The target is a phage tail assembly protein from Cronobacter.

Target sequence: MTQTNENTVTLVNPVKRGEQEISTITVIKPNAGTLRGVGLAALATCEVDALIKVLPRMTYPNLTEQEVIALELPDLMALAGKVVGFLSPTSEA

Starting nanobody, numbered sequentially along the chain: QVQLVESGGGLVQAGGSLRLSCAASGITGRIYAMGWYRQAPGKERELVAGIESDSGSTYYADSVKGRFTISRDNAKNTVYLQMNSLKPEDTAVYYCAAYILSRTLRLYWGQGTQVTVSS

Co-folded model of the target and the binder:
Amino acid sequence: MTQTNENTVTLVNPVKRGEQEISTITVIKPNAGTLRGVGLAALATCEVDALIKVLPRMTYPNLTEQEVIALELPDLMALAGKVVGFLSPTSEA
Amino acid sequence: QVQLVESGGGLVQAGGSLRLSCAASGITGRIYAMGWYRQAPGKERELVAGIESDSGSTYYADSVKGRFTISRDNAKNTVYLQMNSLKPEDTAVYYCAAYILSRTLRLYWGQGTQVTVSS
Repeated sequence: MTQTNENTVTLVNPVKRGEQEISTITVIKPNAGTLRGVGLAALATCEVDALIKVLPRMTYPNLTEQEVIALELPDLMALAGKVVGFLSPTSEA
Repeated sequence: QVQLVESGGGLVQAGGSLRLSCAASGITGRIYAMGWYRQAPGKERELVAGIESDSGSTYYADSVKGRFTISRDNAKNTVYLQMNSLKPEDTAVYYCAAYILSRTLRLYWGQGTQVTVSS
């Protein structure tokens, strides 16, 4: 439950659930089950179809697929950066 | 083939400014969004700023709001990051990225440009 700001994204366009707005999303480190049925190559290139499948399994609060589909691209890009961060070792470049 | 080429990085004193540029070439599909990620040694890559091509909607990381400005020249397929009031904490490799639709909508990455902010 305890989350760090390193893995948290503040959305420009919050997700609305009735009267509630979700503006802060924490991205959670995936395990093998989280990644089941999703290609690692597709995630490494942040394919939108792959993110729609994996983000509901990796976000707190859990987003639905429809909510991920509805994200503006800059907000999706912020979440995608966190996903790629978990899939890649620290850059040595 | 798609290439994203960053320029404008370098060494700057704290409090100074830099302007990064990223030009996209070899585009056969449509660019939907562009942005700048950064990665410091020992840290995960993070989105610093992003801009959607049609609407101009922007995103800024909380750590750079008020200091960094992203802009785009649609005619040149070029995105800019104006970085003001730079801090040592901004030291990182800055990567240009673009969401481009060809067969799938996916991110393409640049090679990165080093920004070093001395205290």

All structures and outcomes here come from computation, and none was measured in an assay.

## Step 1: positions 33, 58 and 107

The nanobody received threonine in place of Ala33, isoleucine in place of Thr58 and valine in place of Leu107, a combination predicted to be severely damaging. Ala33 had rested against the target's Leu73, while Thr58 lay at the fringe. Leu107, in CDR3, had packed against target Cys46 and shared a backbone hydrogen bond with Thr45. The variant could not be placed reliably, and no single mutation could be blamed.

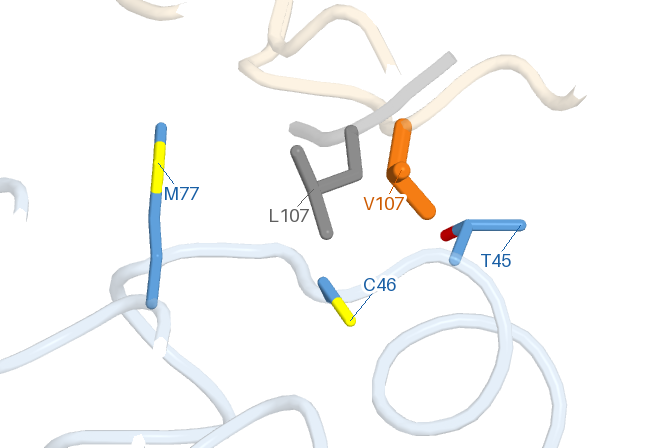
Valine (orange) in place of Leu107 (gray), with target Thr45, Cys46 and Met77 (blue). In every panel, a dashed line is a polar contact in that particular model; the text follows the consensus of the predictions, so the two can differ.

## Step 2: positions 35, 51 and 107

With threonine in place of the binder's Gly35, leucine in place of Ile51 and phenylalanine in place of Leu107, computed binding went down sharply. Gly35 and Ile51 had only grazed the target's Met77 and Pro74, respectively. Added bulk at 35 or 107 may have crowded the interface, but no trustworthy complex emerged to show it.

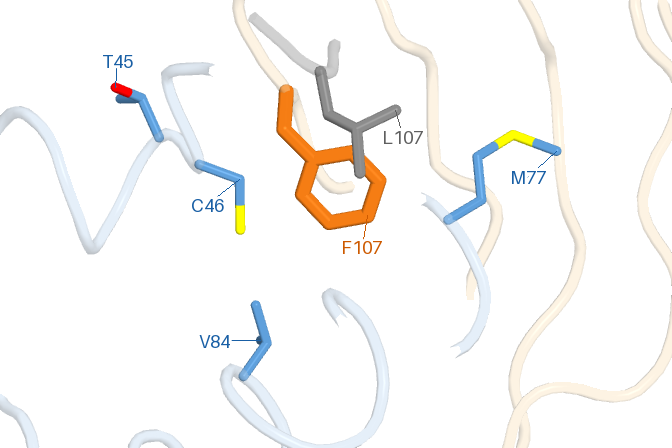
Phenylalanine in place of Leu107, with target Thr45, Cys46, Met77 and Val84.

## Step 3: glutamine at 105

Glutamine in place of Leu105, in CDR3, was computed to be strongly unfavorable. Both residues packed against the target's Val48 and hydrogen-bonded to it backbone to backbone, so the contacts alone did not explain the drop. A polar amide was probably a poor partner for the greasy valine.

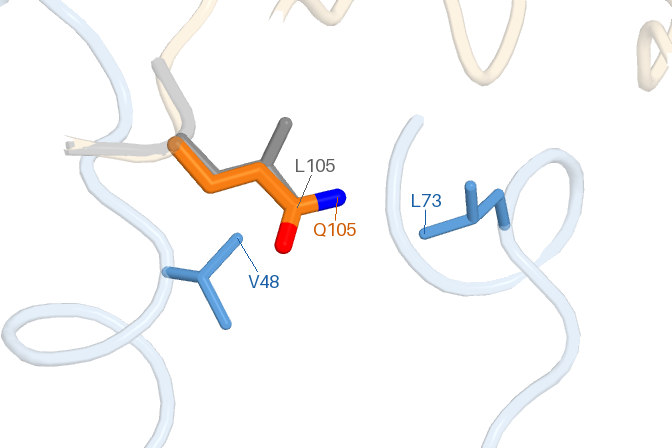
Glutamine in place of Leu105, with target Val48 and Leu73.

## Step 4: tryptophan at 105

Tryptophan in place of Leu105 was predicted to be highly deleterious. Where leucine had sat against the target's Val48, this variant had no dependable binding mode. Hydrophobicity alone seemed insufficient, perhaps because the indole was too large.

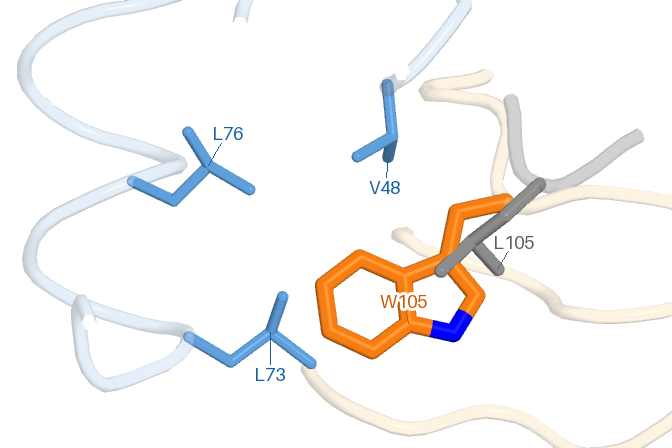
Tryptophan in place of Leu105, with target Val48, Leu73 and Leu76.

## Step 5: positions 32, 59 and 104

Methionine in place of the binder's Tyr32, glutamate in place of Tyr59 and valine in place of Thr104 were together computed to be unfavorable. All three kept their packing partners on the target: Leu73 for residue 32, Val12, Pro74 and Ala78 for 59, and Glu47 for 104. However, the glutamate brought a negative charge close to target Asp75. Repulsion was a plausible cause, though the mutation was not tested alone.

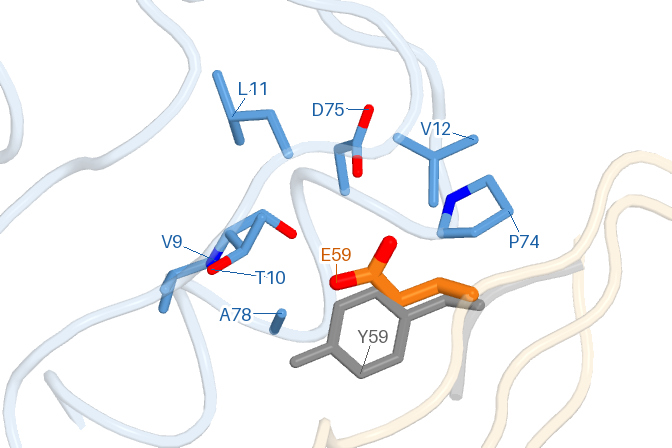
Glutamate in place of Tyr59, with target residues including Val12, Pro74, Asp75 and Ala78.

## Step 6: positions 58, 104 and 105

Isoleucine in place of the binder's Thr58, arginine in place of Thr104 and phenylalanine in place of Leu105 were jointly predicted to be advantageous, and this became the best design so far. Arg104 formed a salt bridge with the target's Glu47, which threonine had merely leaned on. Phe105 kept both the backbone bond and the packing with target Val48, and also reached Leu73. Residue 58 stayed peripheral. Charge pairing and wider hydrophobic contact both made chemical sense, but their shares could not be separated.

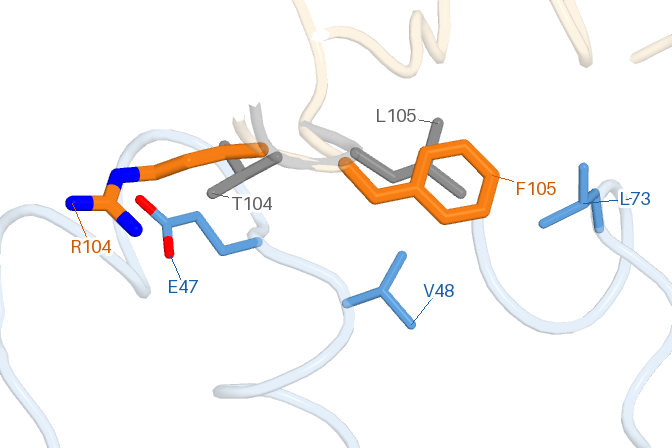
Phenylalanine in place of Leu105 and arginine in place of Thr104, with target Glu47, Val48 and Leu73.

## Step 7: lysine at 105

Computed binding fell steeply with lysine in place of the newly installed Phe105. Lysine held on to the target's Val48, backbone bond included, but lost Leu73. As with glutamine, the likely trouble was a water-loving group on a nonpolar patch.

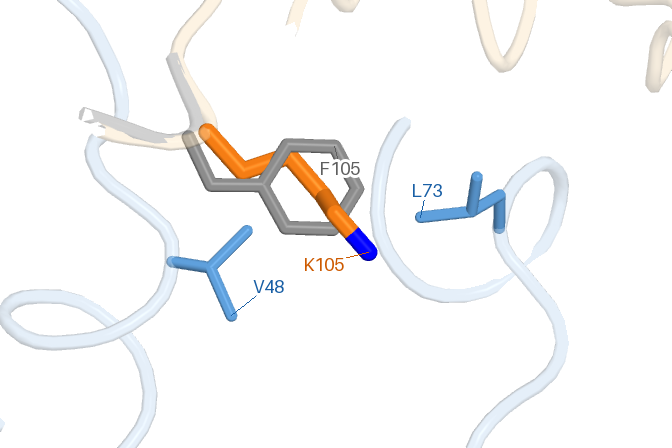
Lysine in place of Phe105, with target Val48 and Leu73.

## Step 8: asparagine at 59

Asparagine in place of Tyr59, in CDR2, was predicted to be beneficial and joined the three mutations of step 6 in the best design so far. The smaller residue gave up the target's Ala78 but still packed against Val12 and Pro74, and it gained hydrogen bonds to Asp75 and the backbone of Thr10. A short, neutral amide apparently suited this partly polar edge, bonding to the same aspartate that glutamate would have repelled.

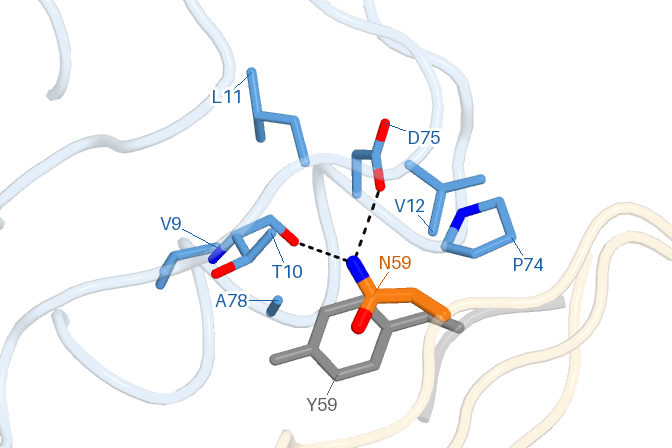
Asparagine in place of Tyr59, with target residues including Thr10, Val12, Pro74 and Asp75.

## Step 9: positions 32, 33 and 52

Arginine in place of the binder's Tyr32, tryptophan in place of Ala33 and lysine in place of Glu52 were predicted to be very damaging as a set. The two CDR1 residues had covered the target's Leu73, and Glu52 had touched Pro74 while lying near the like-charged Glu72. No credible complex was obtained. Lysine might have relieved that repulsion, with charge and bulk beside Leu73 outweighing it, but this remained conjecture.

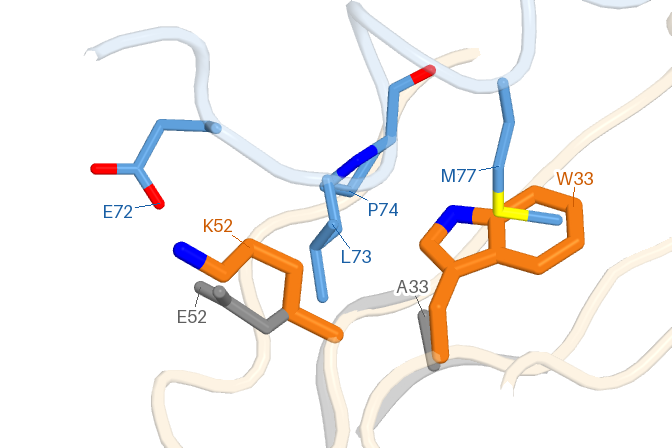
Tryptophan in place of Ala33 and lysine in place of Glu52, laid onto the earlier design's pose, with target Glu72, Leu73, Pro74 and Met77.

## Step 10: aspartate at 34

Aspartate in place of Met34, in CDR1, sent computed binding far down. Either residue only brushed the target's Met77, so the interface offered no explanation. This position usually points into a nanobody's core, where a charge could disturb the fold.

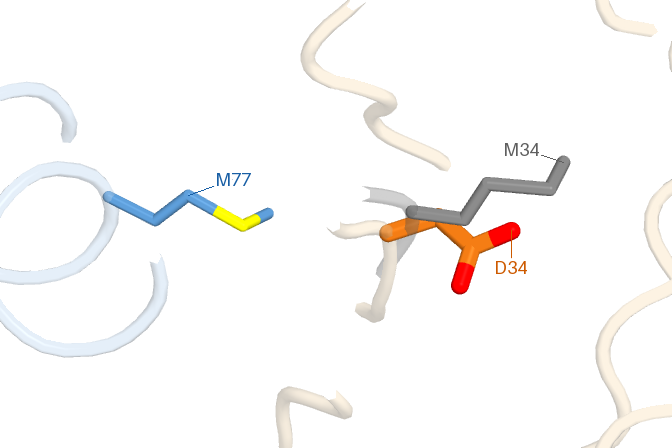
Aspartate in place of Met34, with target Met77.

## Step 11: phenylalanine at 107

On its own, phenylalanine in place of the binder's Leu107 was computed to be unfavorable. It preserved the backbone bond to the target's Thr45 and the contact with Cys46, and added packing against Thr45 and Met77. Meanwhile, framework residue Tyr37 of the binder lost its own packing against Met77. The ring seemed to gain contacts at a neighbor's expense.

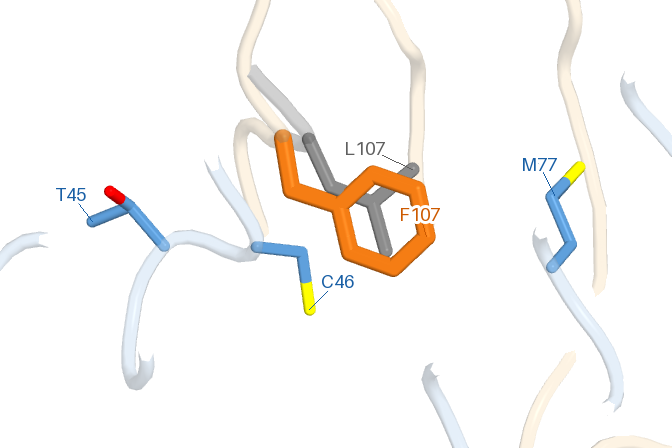
Phenylalanine in place of Leu107, with target Thr45, Cys46 and Met77.

## Step 12: positions 58, 59 and 99

Threonine in place of the binder's Ile58 and tyrosine in place of Asn59, both reversions, came with phenylalanine in place of Tyr99, and the trio was predicted to be strongly deleterious. Residue 59 regained the target's Ala78 but lost its hydrogen bonds to Thr10 and Asp75. Phe99 still lay against target Val48, Leu76 and Met77, but lacked the hydroxyl that had bonded to the backbone of Cys46, and no longer packed there. Both polar losses probably mattered.

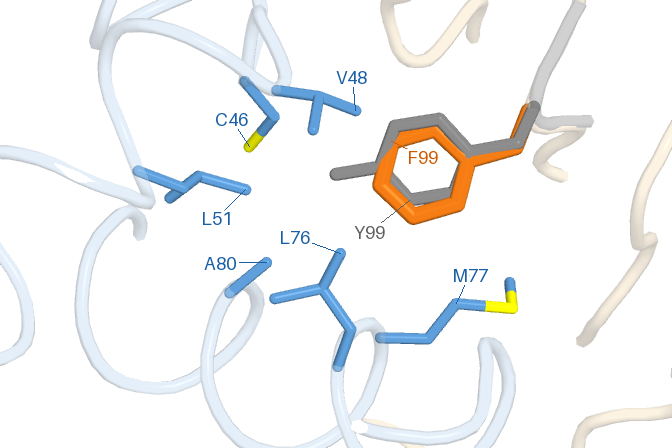
Phenylalanine in place of Tyr99, with target residues including Cys46, Val48, Leu76 and Met77.

## Step 13: alanine at 107

Alanine in place of the binder's Leu107 was computed to be markedly unfavorable. The backbone bond to the target's Thr45 and contact with Cys46 survived, and binder Glu44 even picked up target Phe86, so no lost partner accounted for the result. A methyl group presumably left space unfilled. Taken with step 11, this suggested that leucine was about the size the site accommodated.

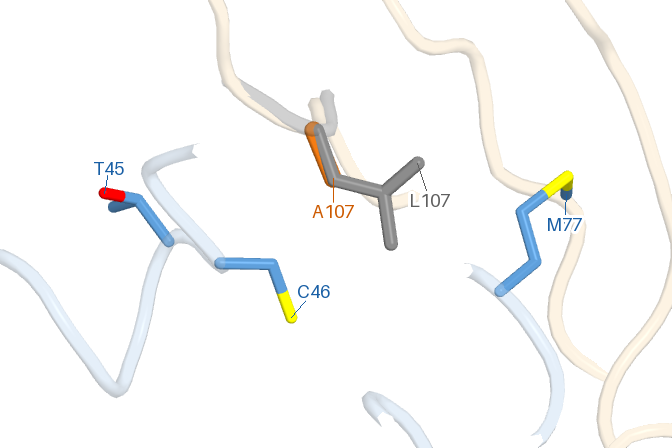
Alanine in place of Leu107, with target Thr45, Cys46 and Met77.

## Step 14: tryptophan at 99

With tryptophan in place of Tyr99, in CDR3, computed binding dropped a long way. The indole kept the target's Val48, Leu76 and Met77 and reached Leu51, yet lost both the hydrogen bond and the packing at Cys46. Phenylalanine had lost the same link, which suggested that tyrosine's hydroxyl was worth more than extra hydrophobic surface.

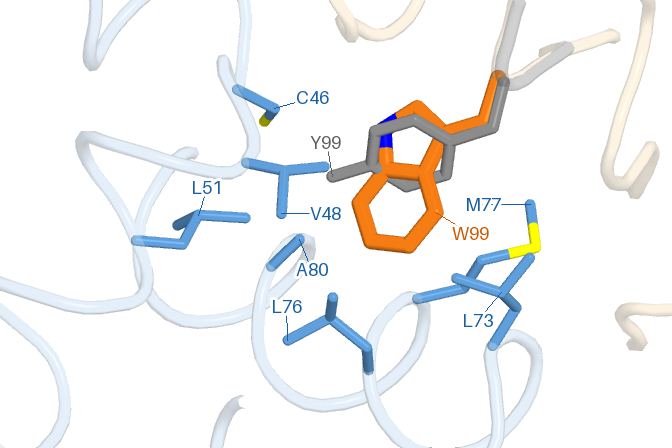
Tryptophan in place of Tyr99, with target residues including Cys46, Val48, Leu51, Leu76 and Met77.

## Step 15: serine at 104

Serine in place of the binder's Arg104 was predicted to be neutral, and arginine was retained. The salt bridge to the target's Glu47 vanished, leaving only a glancing contact. The bridge therefore seemed to contribute little, perhaps because water competed for both charges, and it was a doubtful explanation for the gain in step 6.

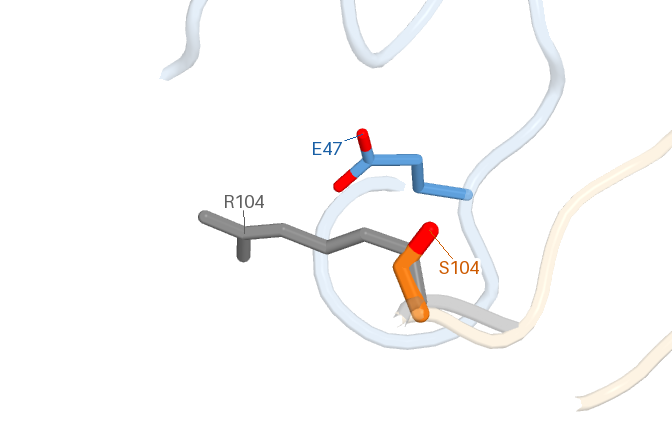
Serine in place of Arg104, with target Glu47.

## Step 16: positions 57, 105 and 106

Glycine in place of the binder's Ser57, leucine in place of Phe105 and lysine in place of Arg106 were predicted to be tolerated, with no clear change, and were not carried forward. Residue 57 lost a marginal touch with the target's Glu72, and lysine packed against Thr45 and Glu47 as arginine had. Leucine kept target Val48 but not Leu73. That extra reach thus looked dispensable, at least in this combination, leaving the source of step 6's gain unresolved.

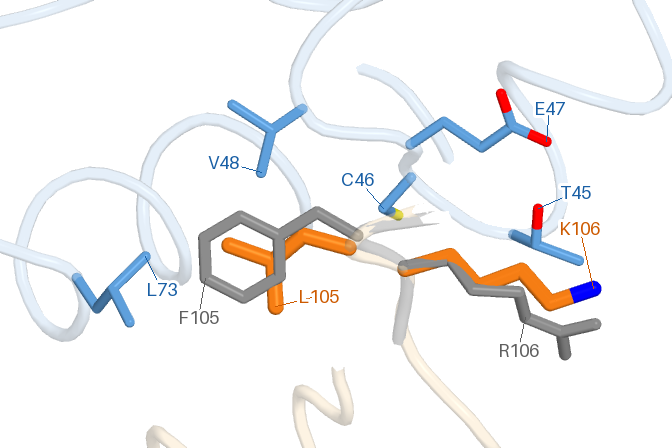
Leucine in place of Phe105 and lysine in place of Arg106, with target Thr45, Cys46, Glu47, Val48 and Leu73.

## The best design and what the target wants

The best design overall came from step 8, carrying Ile58, Asn59, Arg104 and Phe105. It was predicted to bind better than the starting nanobody, with a confidently modelled interface.

Its sequence: QVQLVESGGGLVQAGGSLRLSCAASGITGRIYAMGWYRQAPGKERELVAGIESDSGSINYADSVKGRFTISRDNAKNTVYLQMNSLKPEDTAVYYCAAYILSRRFRLYWGQGTQVTVSS

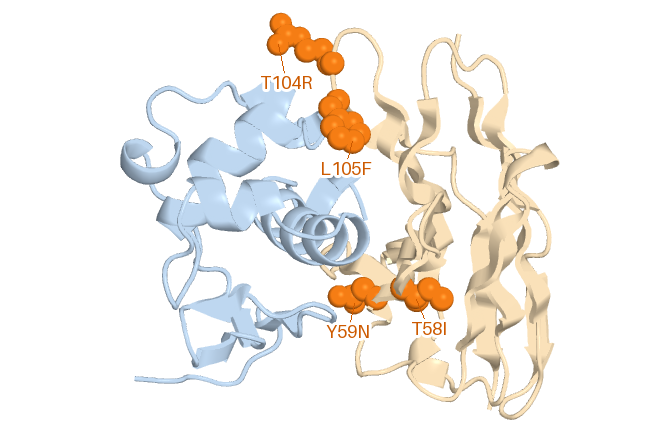
The whole final complex, with the target in pale blue, the binder in pale orange and the side chains that differ from the start as orange spheres.

The predictions favored a binder whose CDR3 gripped the target's Thr45 to Val48 stretch through backbone hydrogen bonds and closely fitted side chains. That meant tyrosine at binder position 99, bonding to target Cys46; leucine or phenylalanine at 105, against Val48; and leucine at 107. Position 104 accepted arginine or serine, and 106 appeared to accept either arginine or lysine. In CDR2, asparagine was preferred at 59, where it bonded to target Thr10 and Asp75. The binder's Tyr32 and Ala33 covered target Leu73, and its framework Tyr37 and Leu47 held Met77, though none of these was varied alone.

The predictions argued against polar, charged or oversized side chains at binder position 105, a much smaller or bulkier residue at 107, losing the hydroxyl at 99, aspartate at 34 and, less certainly, a negative charge at 59 beside the target's Asp75.